Reading Side-Chain Swaps in a Minibinder for a GNAT Acetyltransferase

The starting design is a 67-residue, four-helix minibinder set against a GNAT family N-acetyltransferase from Streptomycetaceae. Every structure and binding outcome here is computed, not measured.

Target: MTLARGVDPVDLASRLGARPGQELRLSSAEEAADLLTDPDIDGVARVGRAGDWSFAVEYGDAAGYTEAGLRAVSRDGAEAISFLMTPWNPPSMFAYYKDGIHICSFGIGEETRRWGRESDLLVPALEKVGVLPWRQACGAHRQRGQRLSMLAIEEHFGLRLRKRDIVVGRLPLYRVRER

Starting design: MDFEKYFKFFKFFSSNPSFQKKLIRKLASEDDDDEFSLAWLNEQMQKLFKEEYGPDEIEKLRKKFFN

Predicted complex (target, then binder):
Amino acid sequence: MTLARGVDPVDLASRLGARPGQELRLSSAEEAADLLTDPDIDGVARVGRAGDWSFAVEYGDAAGYTEAGLRAVSRDGAEAISFLMTPWNPPSMFAYYKDGIHICSFGIGEETRRWGRESDLLVPALEKVGVLPWRQACGAHRQRGQRLSMLAIEEHFGLRLRKRDIVVGRLPLYRVRER
Amino acid sequence: MDFEKYFKFFKFFSSNPSFQKKLIRKLASEDDDDEFSLAWLNEQMQKLFKEEYGPDEIEKLRKKFFN
Repeated sequence: MTLARGVDPVDLASRLGARPGQELRLSSAEEAADLLTDPDIDGVARVGRAGDWSFAVEYGDAAGYTEAGLRAVSRDGAEAISFLMTPWNPPSMFAYYKDGIHICSFGIGEETRRWGRESDLLVPALEKVGVLPWRQACGAHRQRGQRLSMLAIEEHFGLRLRKRDIVVGRLPLYRVRER
Repeated sequence: MDFEKYFKFFKFFSSNPSFQKKLIRKLASEDDDDEFSLAWLNEQMQKLFKEEYGPDEIEKLRKKFFN
């Protein structure tokens, strides 16, 4: 999922590679996933708004998970957030871009290793929830640490995401162009 | 950090219609709309990964993209 501030949902779709006027229809998430069975469709995006943030849920080729895509989403003073949620190894990855610049990234559960132009941007938020300074963790404490990391990110950016708006609702669907 | 390999690994799952439909149905079956968060989403994805793949399958896939 890709989040953007300073960009409305239609512009977010355009920055992710949708052409103007290529809105397919209002679509459920399952209808969007079904389109991936069509060999002529490389990817689709469902877009909407959650407070000050626009969001895109991409299916198939996901430009919002690429560095080039995140630079494009965040151009001209906009902000972009992406989560790369992976199986248990390697860890899930947080990335934040602003004005086409990579500002901050770290692995969820590996927050002592940070990079970007302002790699320490979220250190105060991570300290507030008790993820930093890092403590050696085991089993259940590691899972709690990952939950706290994601809470710190949501609090830092003021993210207020709703299941009914993102997962359950019908949203404008755009065909994302093949490069 | 190799972001390009991360993207390809994640993209393998995001491009799979069967995996995406199972994820969507899992997320939609939970009744608490006020519980949607990045933490909750990641937990649901981790549960789905464990349900759909054995540890040997995930390790084989990981080696394909990172080796």

Binder helices 1, 3 and 4 surround the target's Met85–Pro90 loop. Helix 2 lies near target Glu30 and Asp34, while the following loop and the start of helix 3 meet the target's Met150–Val167 stretch.

Each candidate is compared with the baseline, the best design so far. Swapped residues are always the binder's, and the partners they touch are the target's.

Phe3 packs on Met93, and Ser14 hydrogen-bonds to Gly60. Do Phe3Glu and Ser14Val improve binding?

Prediction: No, binding is on a par. Glu3 hydrogen-bonds to Trp115 but sits near like-charged Glu67, and Val14 only grazes the target. New contacts elsewhere may offset the losses.

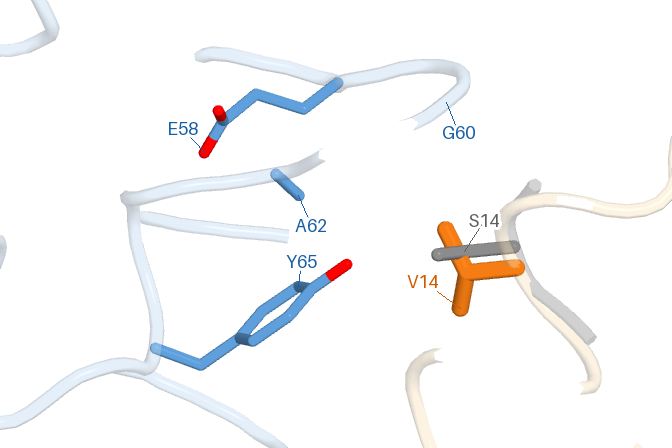
Ser14Val near target Gly60, with the old side chain gray, the new one orange and target residues blue. Only one of the repeated predictions is pictured each time, with dashes for its possible hydrogen bonds; the text goes by what most predictions agree on, which may be fewer bonds.

Tyr6, in helix 1, packs on Thr86, Pro90 and Met93. What is the verdict on Tyr6Arg?

Prediction: Neutral, with binding essentially unchanged. Arginine keeps Pro90, Met93 and a hydrogen bond to Pro91's backbone, so a ring seems dispensable.

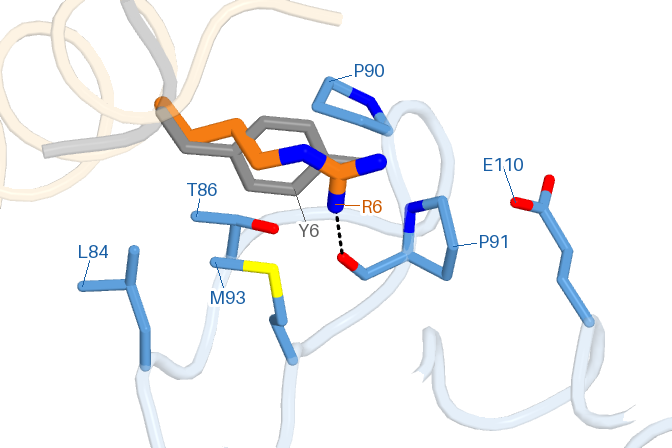
Tyr6Arg near target Pro90 and Met93.

Leu27 and Glu30 bond to Lys163 through their backbones, Ile58 touches Pro87 and Trp88, and Arg62 touches Asn89 and Pro90. How would you estimate the effect of Leu27Phe, Glu30Asp, Ile58Leu and Arg62Pro?

Prediction: Likely impairs binding. Most contacts survive, but Leu58 loses Trp88, and proline may distort helix 4.

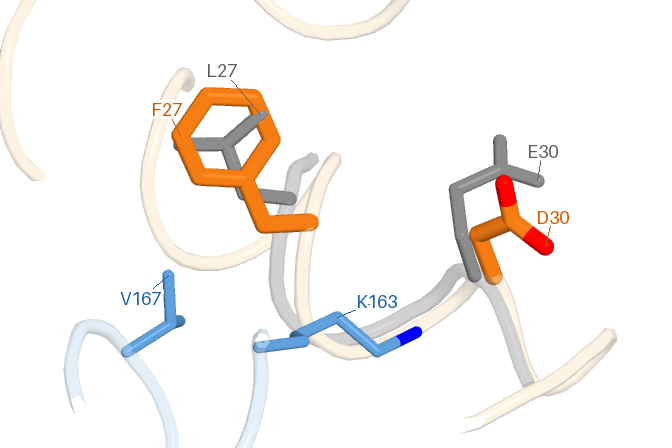
Leu27Phe and Glu30Asp near target Lys163 and Val167.

Loop residue Phe36 lies against Leu161, Ile166 and Val167, and Ala39 against Arg147 and Met150. Gain, loss or no change from Phe36Arg and Ala39Val?

Prediction: No real change. Arg36 forms salt bridges with Glu154 and Glu155, and Val39 adds Leu151, perhaps compensating for the lost aromatic packing.

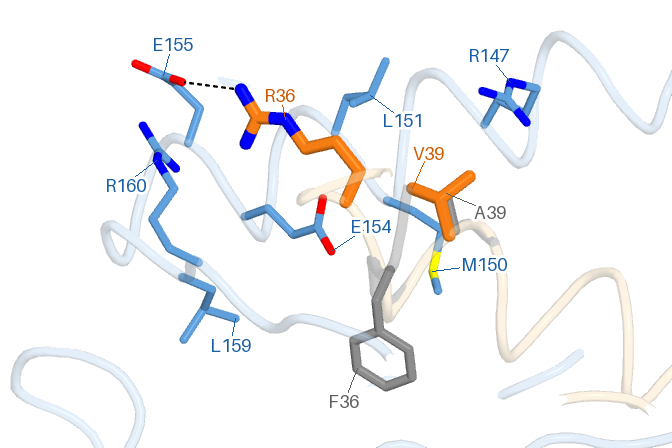
Phe36Arg and Ala39Val near target Leu151, Glu154 and Glu155, with the old binder laid onto the new pose.

Met45, in helix 3, packs on Met85. Does Met45Ala bind better than the baseline?

Prediction: Yes, binding improves, and Ala45 is carried forward. It still touches Met85, which binder Phe49 now reaches too. The smaller side chain may relieve crowding.

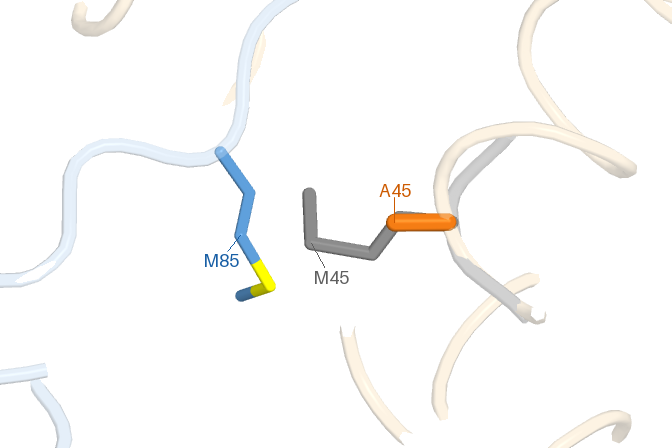
Met45Ala beside target Met85.

Ala28, in helix 2, brushes Lys163 and Val167. What is the verdict on Ala28Val?

Prediction: Neutral. Valine also makes only glancing contact, probably too little to matter.

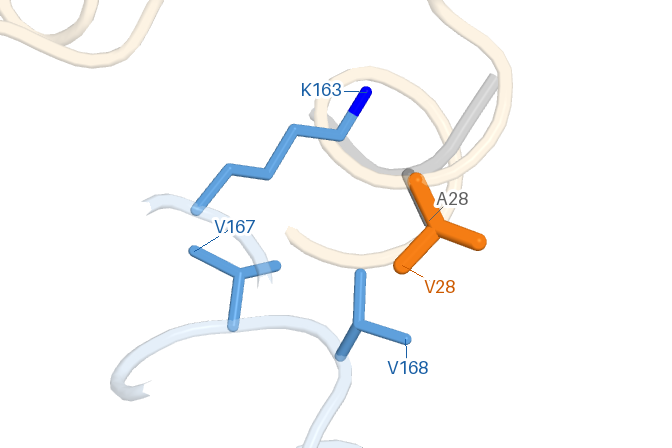
Ala28Val near target Lys163, Val167 and Val168.

Gly54 sits in a loop without lasting target contact. Would you expect Gly54Tyr to improve, impair or maintain binding?

Prediction: Likely maintains it. Tyrosine finds no steady partner either.

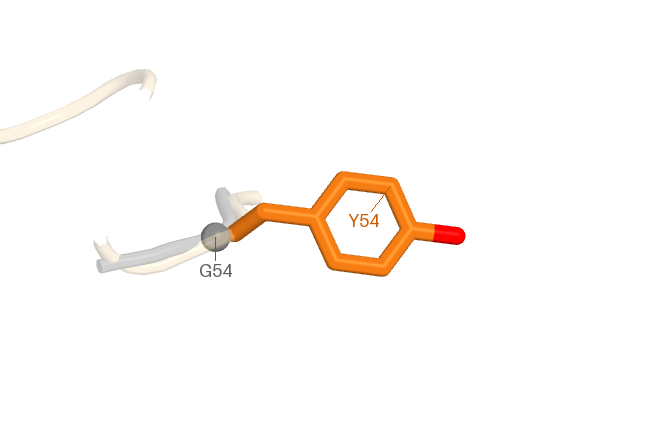
Gly54Tyr, with no target residue close enough to draw.

Phe3 now packs on Met93, His102, Ser105 and Trp115, while Glu30's backbone bonds to Lys163. Gain, loss or no change from Phe3Gly and Glu30Met?

Prediction: Loss. Met30 keeps the bond, but Gly3 loses hold of the target. Since glutamate was tolerated at position 3 and still reached Trp115, having no side chain may be the problem.

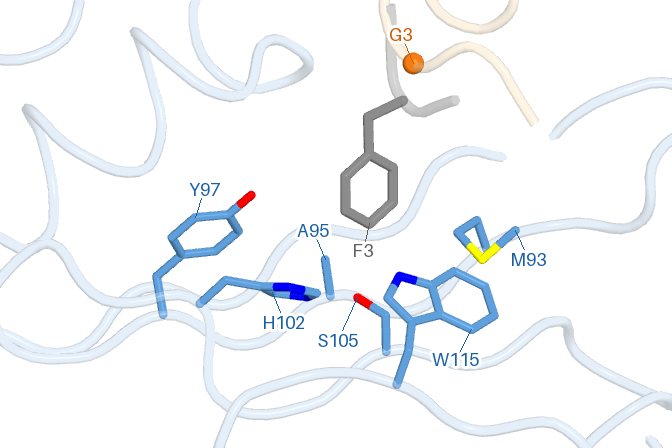
Phe3Gly near target Met93, His102 and Trp115.

Phe3 touches Met93 and Trp115, Phe7 touches Tyr65 and Leu84, Phe9 touches Thr86, Pro87 and Pro90, and Lys21 pairs with Asp34. Do Phe3Tyr, Phe7Tyr, Phe9Leu and Lys21Asp improve binding?

Prediction: No, binding declines sharply. Tyr3 shifts to Leu84, which Tyr7 loses, and Leu9 scarcely reaches Pro90. Asp21 turns a salt bridge into a like-charge pairing, a plausible contributor.

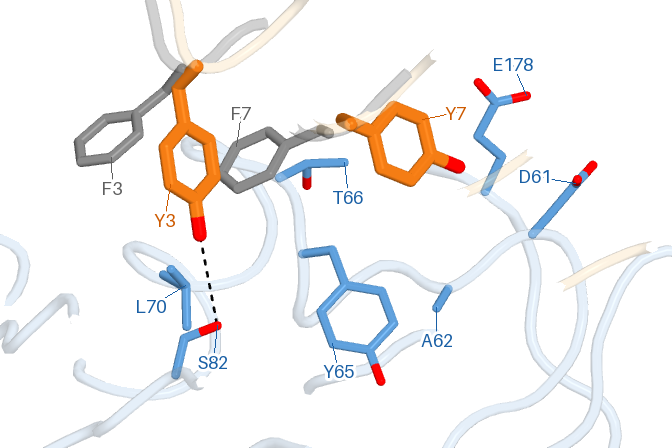
Phe3Tyr and Phe7Tyr near target Tyr65 and Thr66.

Leu38 nestles among Phe83, Met150, Glu154 and Leu161, and Glu43 pairs with Arg147. Phe3 touches Met93, and Arg62 touches Pro90. What is the verdict on Phe3Met, Leu38Glu, Glu43Lys and Arg62Phe?

Prediction: Unfavourable, with much weaker binding. Glu38 puts charge in a largely hydrophobic pocket, and Lys43 forfeits the salt bridge. Both could hurt, though Met3 also packs less widely and Phe62 moves to Trp88.

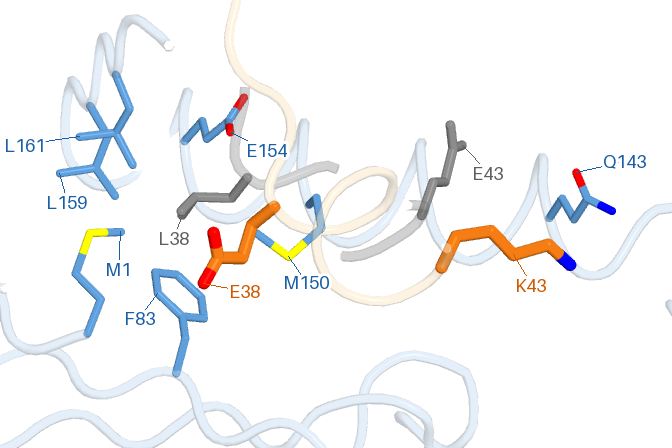
Leu38Glu and Glu43Lys near target Phe83, Gln143 and Met150.

Phe49 covers Met85, Thr86 and Pro87, while Arg62 rests on Asn89 and Pro90. What would you estimate for Phe49Lys with Arg62Gln?

Prediction: Likely impairs binding severely. The complex cannot be modelled reliably, so the new contacts are unknown. Replacing a ring with a charge against this loop is one possible cause.

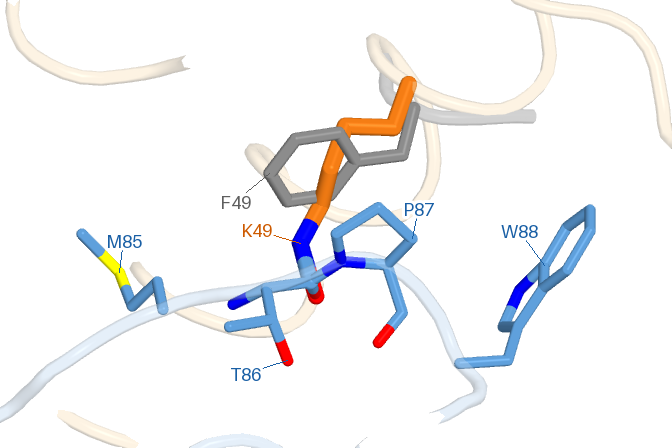
Phe49Lys near target Met85, Pro87 and Trp88.

Phe9 and Phe49 both pack on Thr86 and Pro87. Gain, loss or no change from Phe9Tyr and Phe49Ser?

Prediction: Loss. Tyr9 gains a hydrogen bond to Asn89's backbone, but Ser49 and binder Ala45 both lose Met85. Together with the lysine candidate, this suggests position 49 prefers a large hydrophobic group.

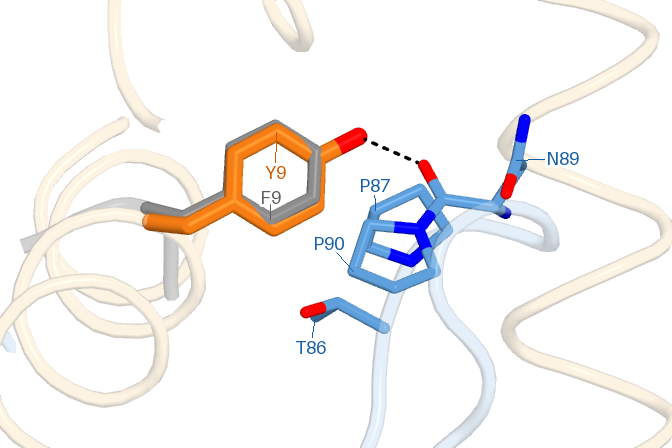
Phe9Tyr near target Pro87, Asn89 and Pro90.

Tyr6 packs on Pro90 and Met93, and Ser14 bonds to Gly60. Do Tyr6Ile and Ser14Asn improve on the baseline?

Prediction: Yes, binding improves, and both swaps are kept. Ile6 retains Pro90, while Asn14 bonds to the backbone of Glu58 as well as Gly60. The amide's longer reach may help, though neither swap is tested alone.

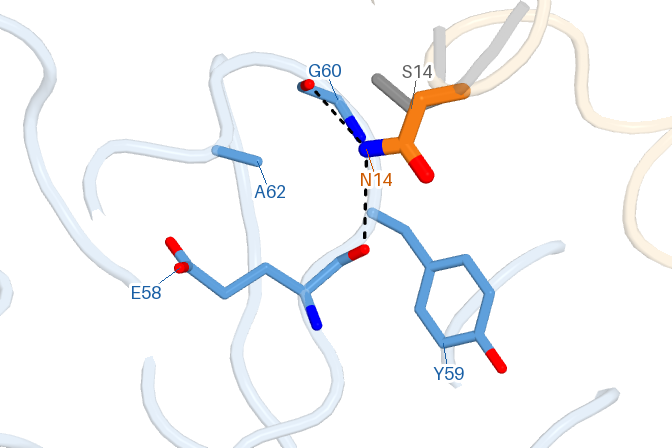
Ser14Asn near target Glu58 and Gly60.

Pro17, in helix 2, rests on Leu36 and Thr37, and Leu38 occupies the pocket by Phe83 and Met150. What is the verdict on Pro17Arg and Leu38Phe?

Prediction: Unfavourable, with weaker binding. Arg17 gains hydrogen bonds to the target's backbone and Phe38 spreads to Leu3, Ile153 and Leu159, so their contacts do not readily explain the decline.

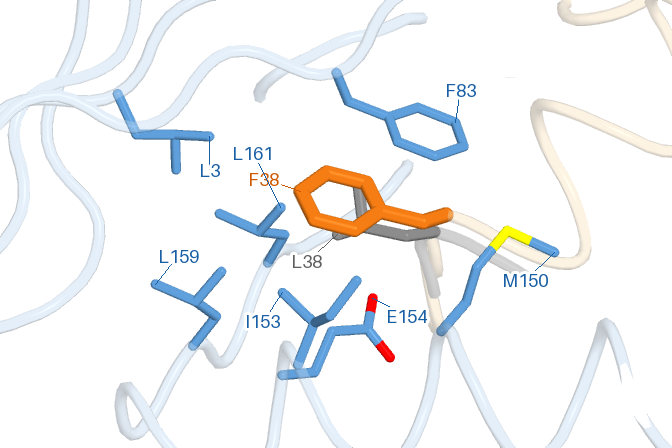
Leu38Phe among target Phe83, Met150 and Leu159.

Phe10 packs on Tyr65 and Leu84, and Leu41 on Met85. Would you expect Phe10His and Leu41Ser to improve, impair or maintain binding?

Prediction: Likely maintains it. His10 keeps the packing and bonds to Met85's backbone, possibly making up for Ser41's faint contact.

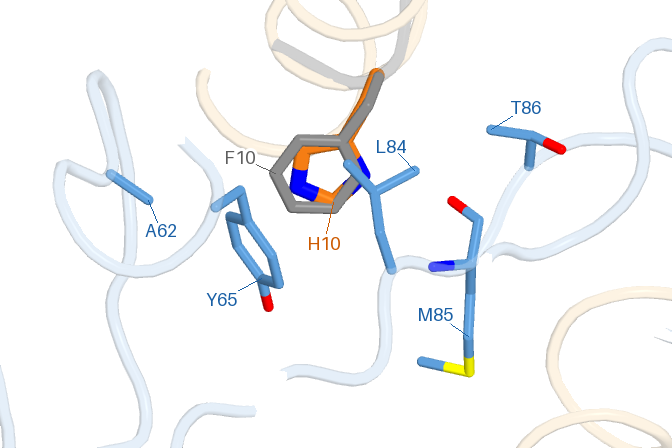
Phe10His near target Tyr65, Leu84 and Met85.

Phe7 touches Ala62, Tyr65 and Thr66, Phe9 touches Thr86, Pro87 and Pro90, Asn42 bonds to Ser92, and Pro55 has no steady partner. Gain, loss or no change from Phe7Tyr, Phe9Tyr, Asn42Gln and Pro55Ala?

Prediction: Gain, and all four join the baseline. Tyr7 bonds to Ala62's backbone, and Gln42 adds Met150 packing and a bond to Gln146. Tyr9 stays on the prolines, and Ala55 skims Trp88. Added hydrogen bonds with packing preserved may explain the gain.

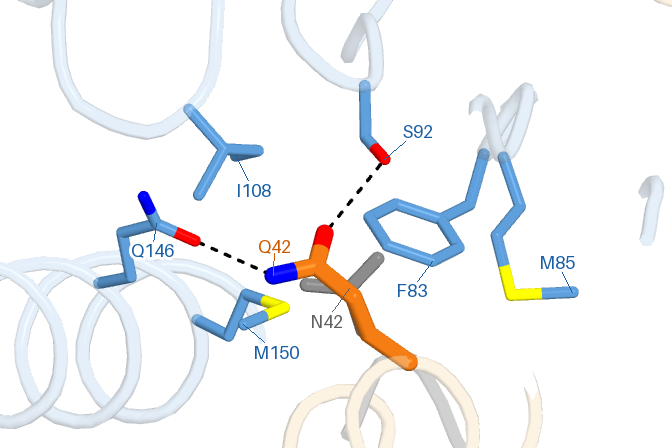
Asn42Gln near target Ser92, Gln146 and Met150.

Phe13, in helix 1, packs on Pro87. Does Phe13Tyr improve binding?

Prediction: No, binding declines. Tyr13 still touches Pro87, but binder Phe49 loses Trp88. The hydroxyl finds no target partner and may be costly to accommodate.

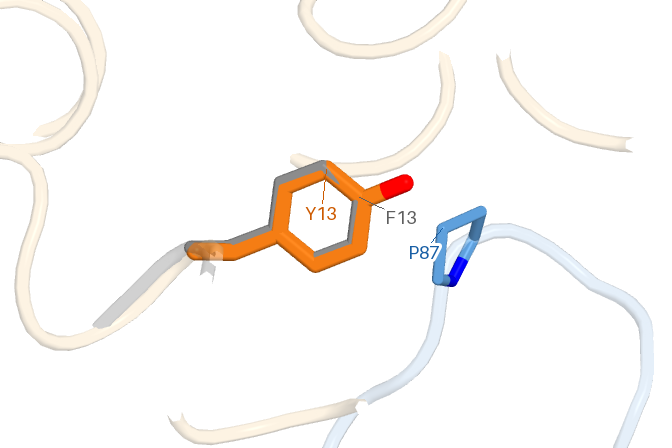
Phe13Tyr beside target Pro87.

Tyr7 and Phe10 pack on Tyr65, Asn14 bonds to Glu58 and Gly60, and Glu30's backbone bonds to Lys163. What is the verdict on Tyr7His, Phe10Trp, Asn14Ala and Glu30Asp?

Prediction: Unfavourable, with far weaker binding. His7 adds a bond to Asp61 and Asp30 keeps Lys163, but Ala14 loses the side-chain hydrogen bonds and helix 2 loses target Tyr59. These losses, or crowding by Trp10, may be responsible.

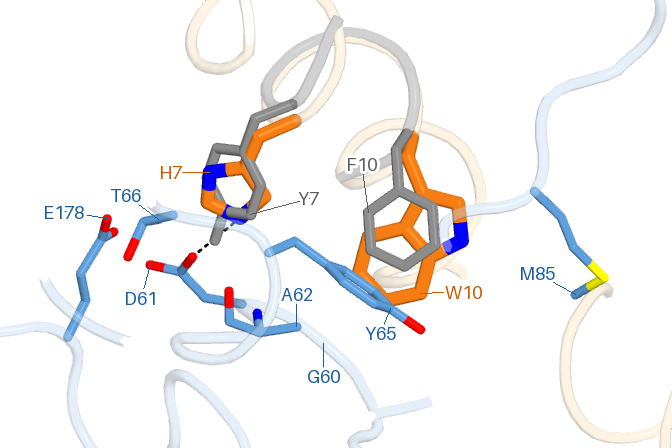
Tyr7His and Phe10Trp near target Asp61, Ala62 and Tyr65.

The best design carries Tyr6Ile, Phe7Tyr, Phe9Tyr, Ser14Asn, Asn42Gln, Met45Ala and Pro55Ala. Its interface is confidently modelled, and it is predicted to bind far better than the start.

Final design: MDFEKIYKYFKFFNSNPSFQKKLIRKLASEDDDDEFSLAWLQEQAQKLFKEEYGADEIEKLRKKFFN

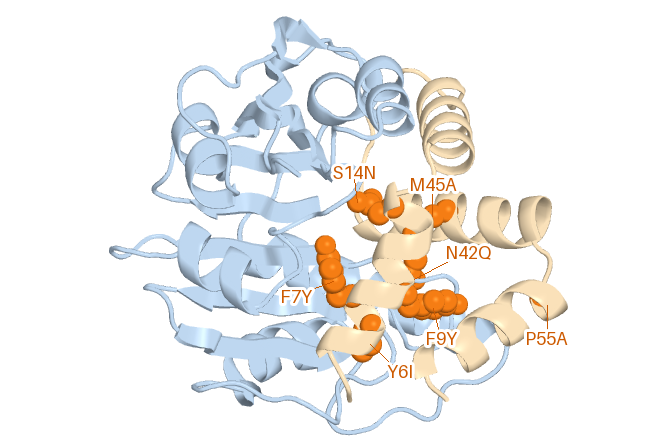
The final complex, with the target pale blue, the binder pale orange and changed side chains as orange spheres.

Against the target's Met85–Pro90 loop, the predictions favor rings at binder positions 9, 13 and 49, with phenylalanine at the latter two, and a small alanine at 45. They favor rings at 7 and 10 against target Tyr65, and leucine at 38 in the pocket by target Phe83. Amides at 14 and 42 appear well suited to bonding with the target's backbone and polar side chains. Binder Lys21 and Glu43 complement target Asp34 and Arg147.

The predictions disfavor tyrosine at 13. Less certainly, because these swaps come in groups, they discourage reversing the charges at 21 and 43, putting charge or extra bulk at 38, removing the side chain at 3, and replacing Phe49 or Arg62.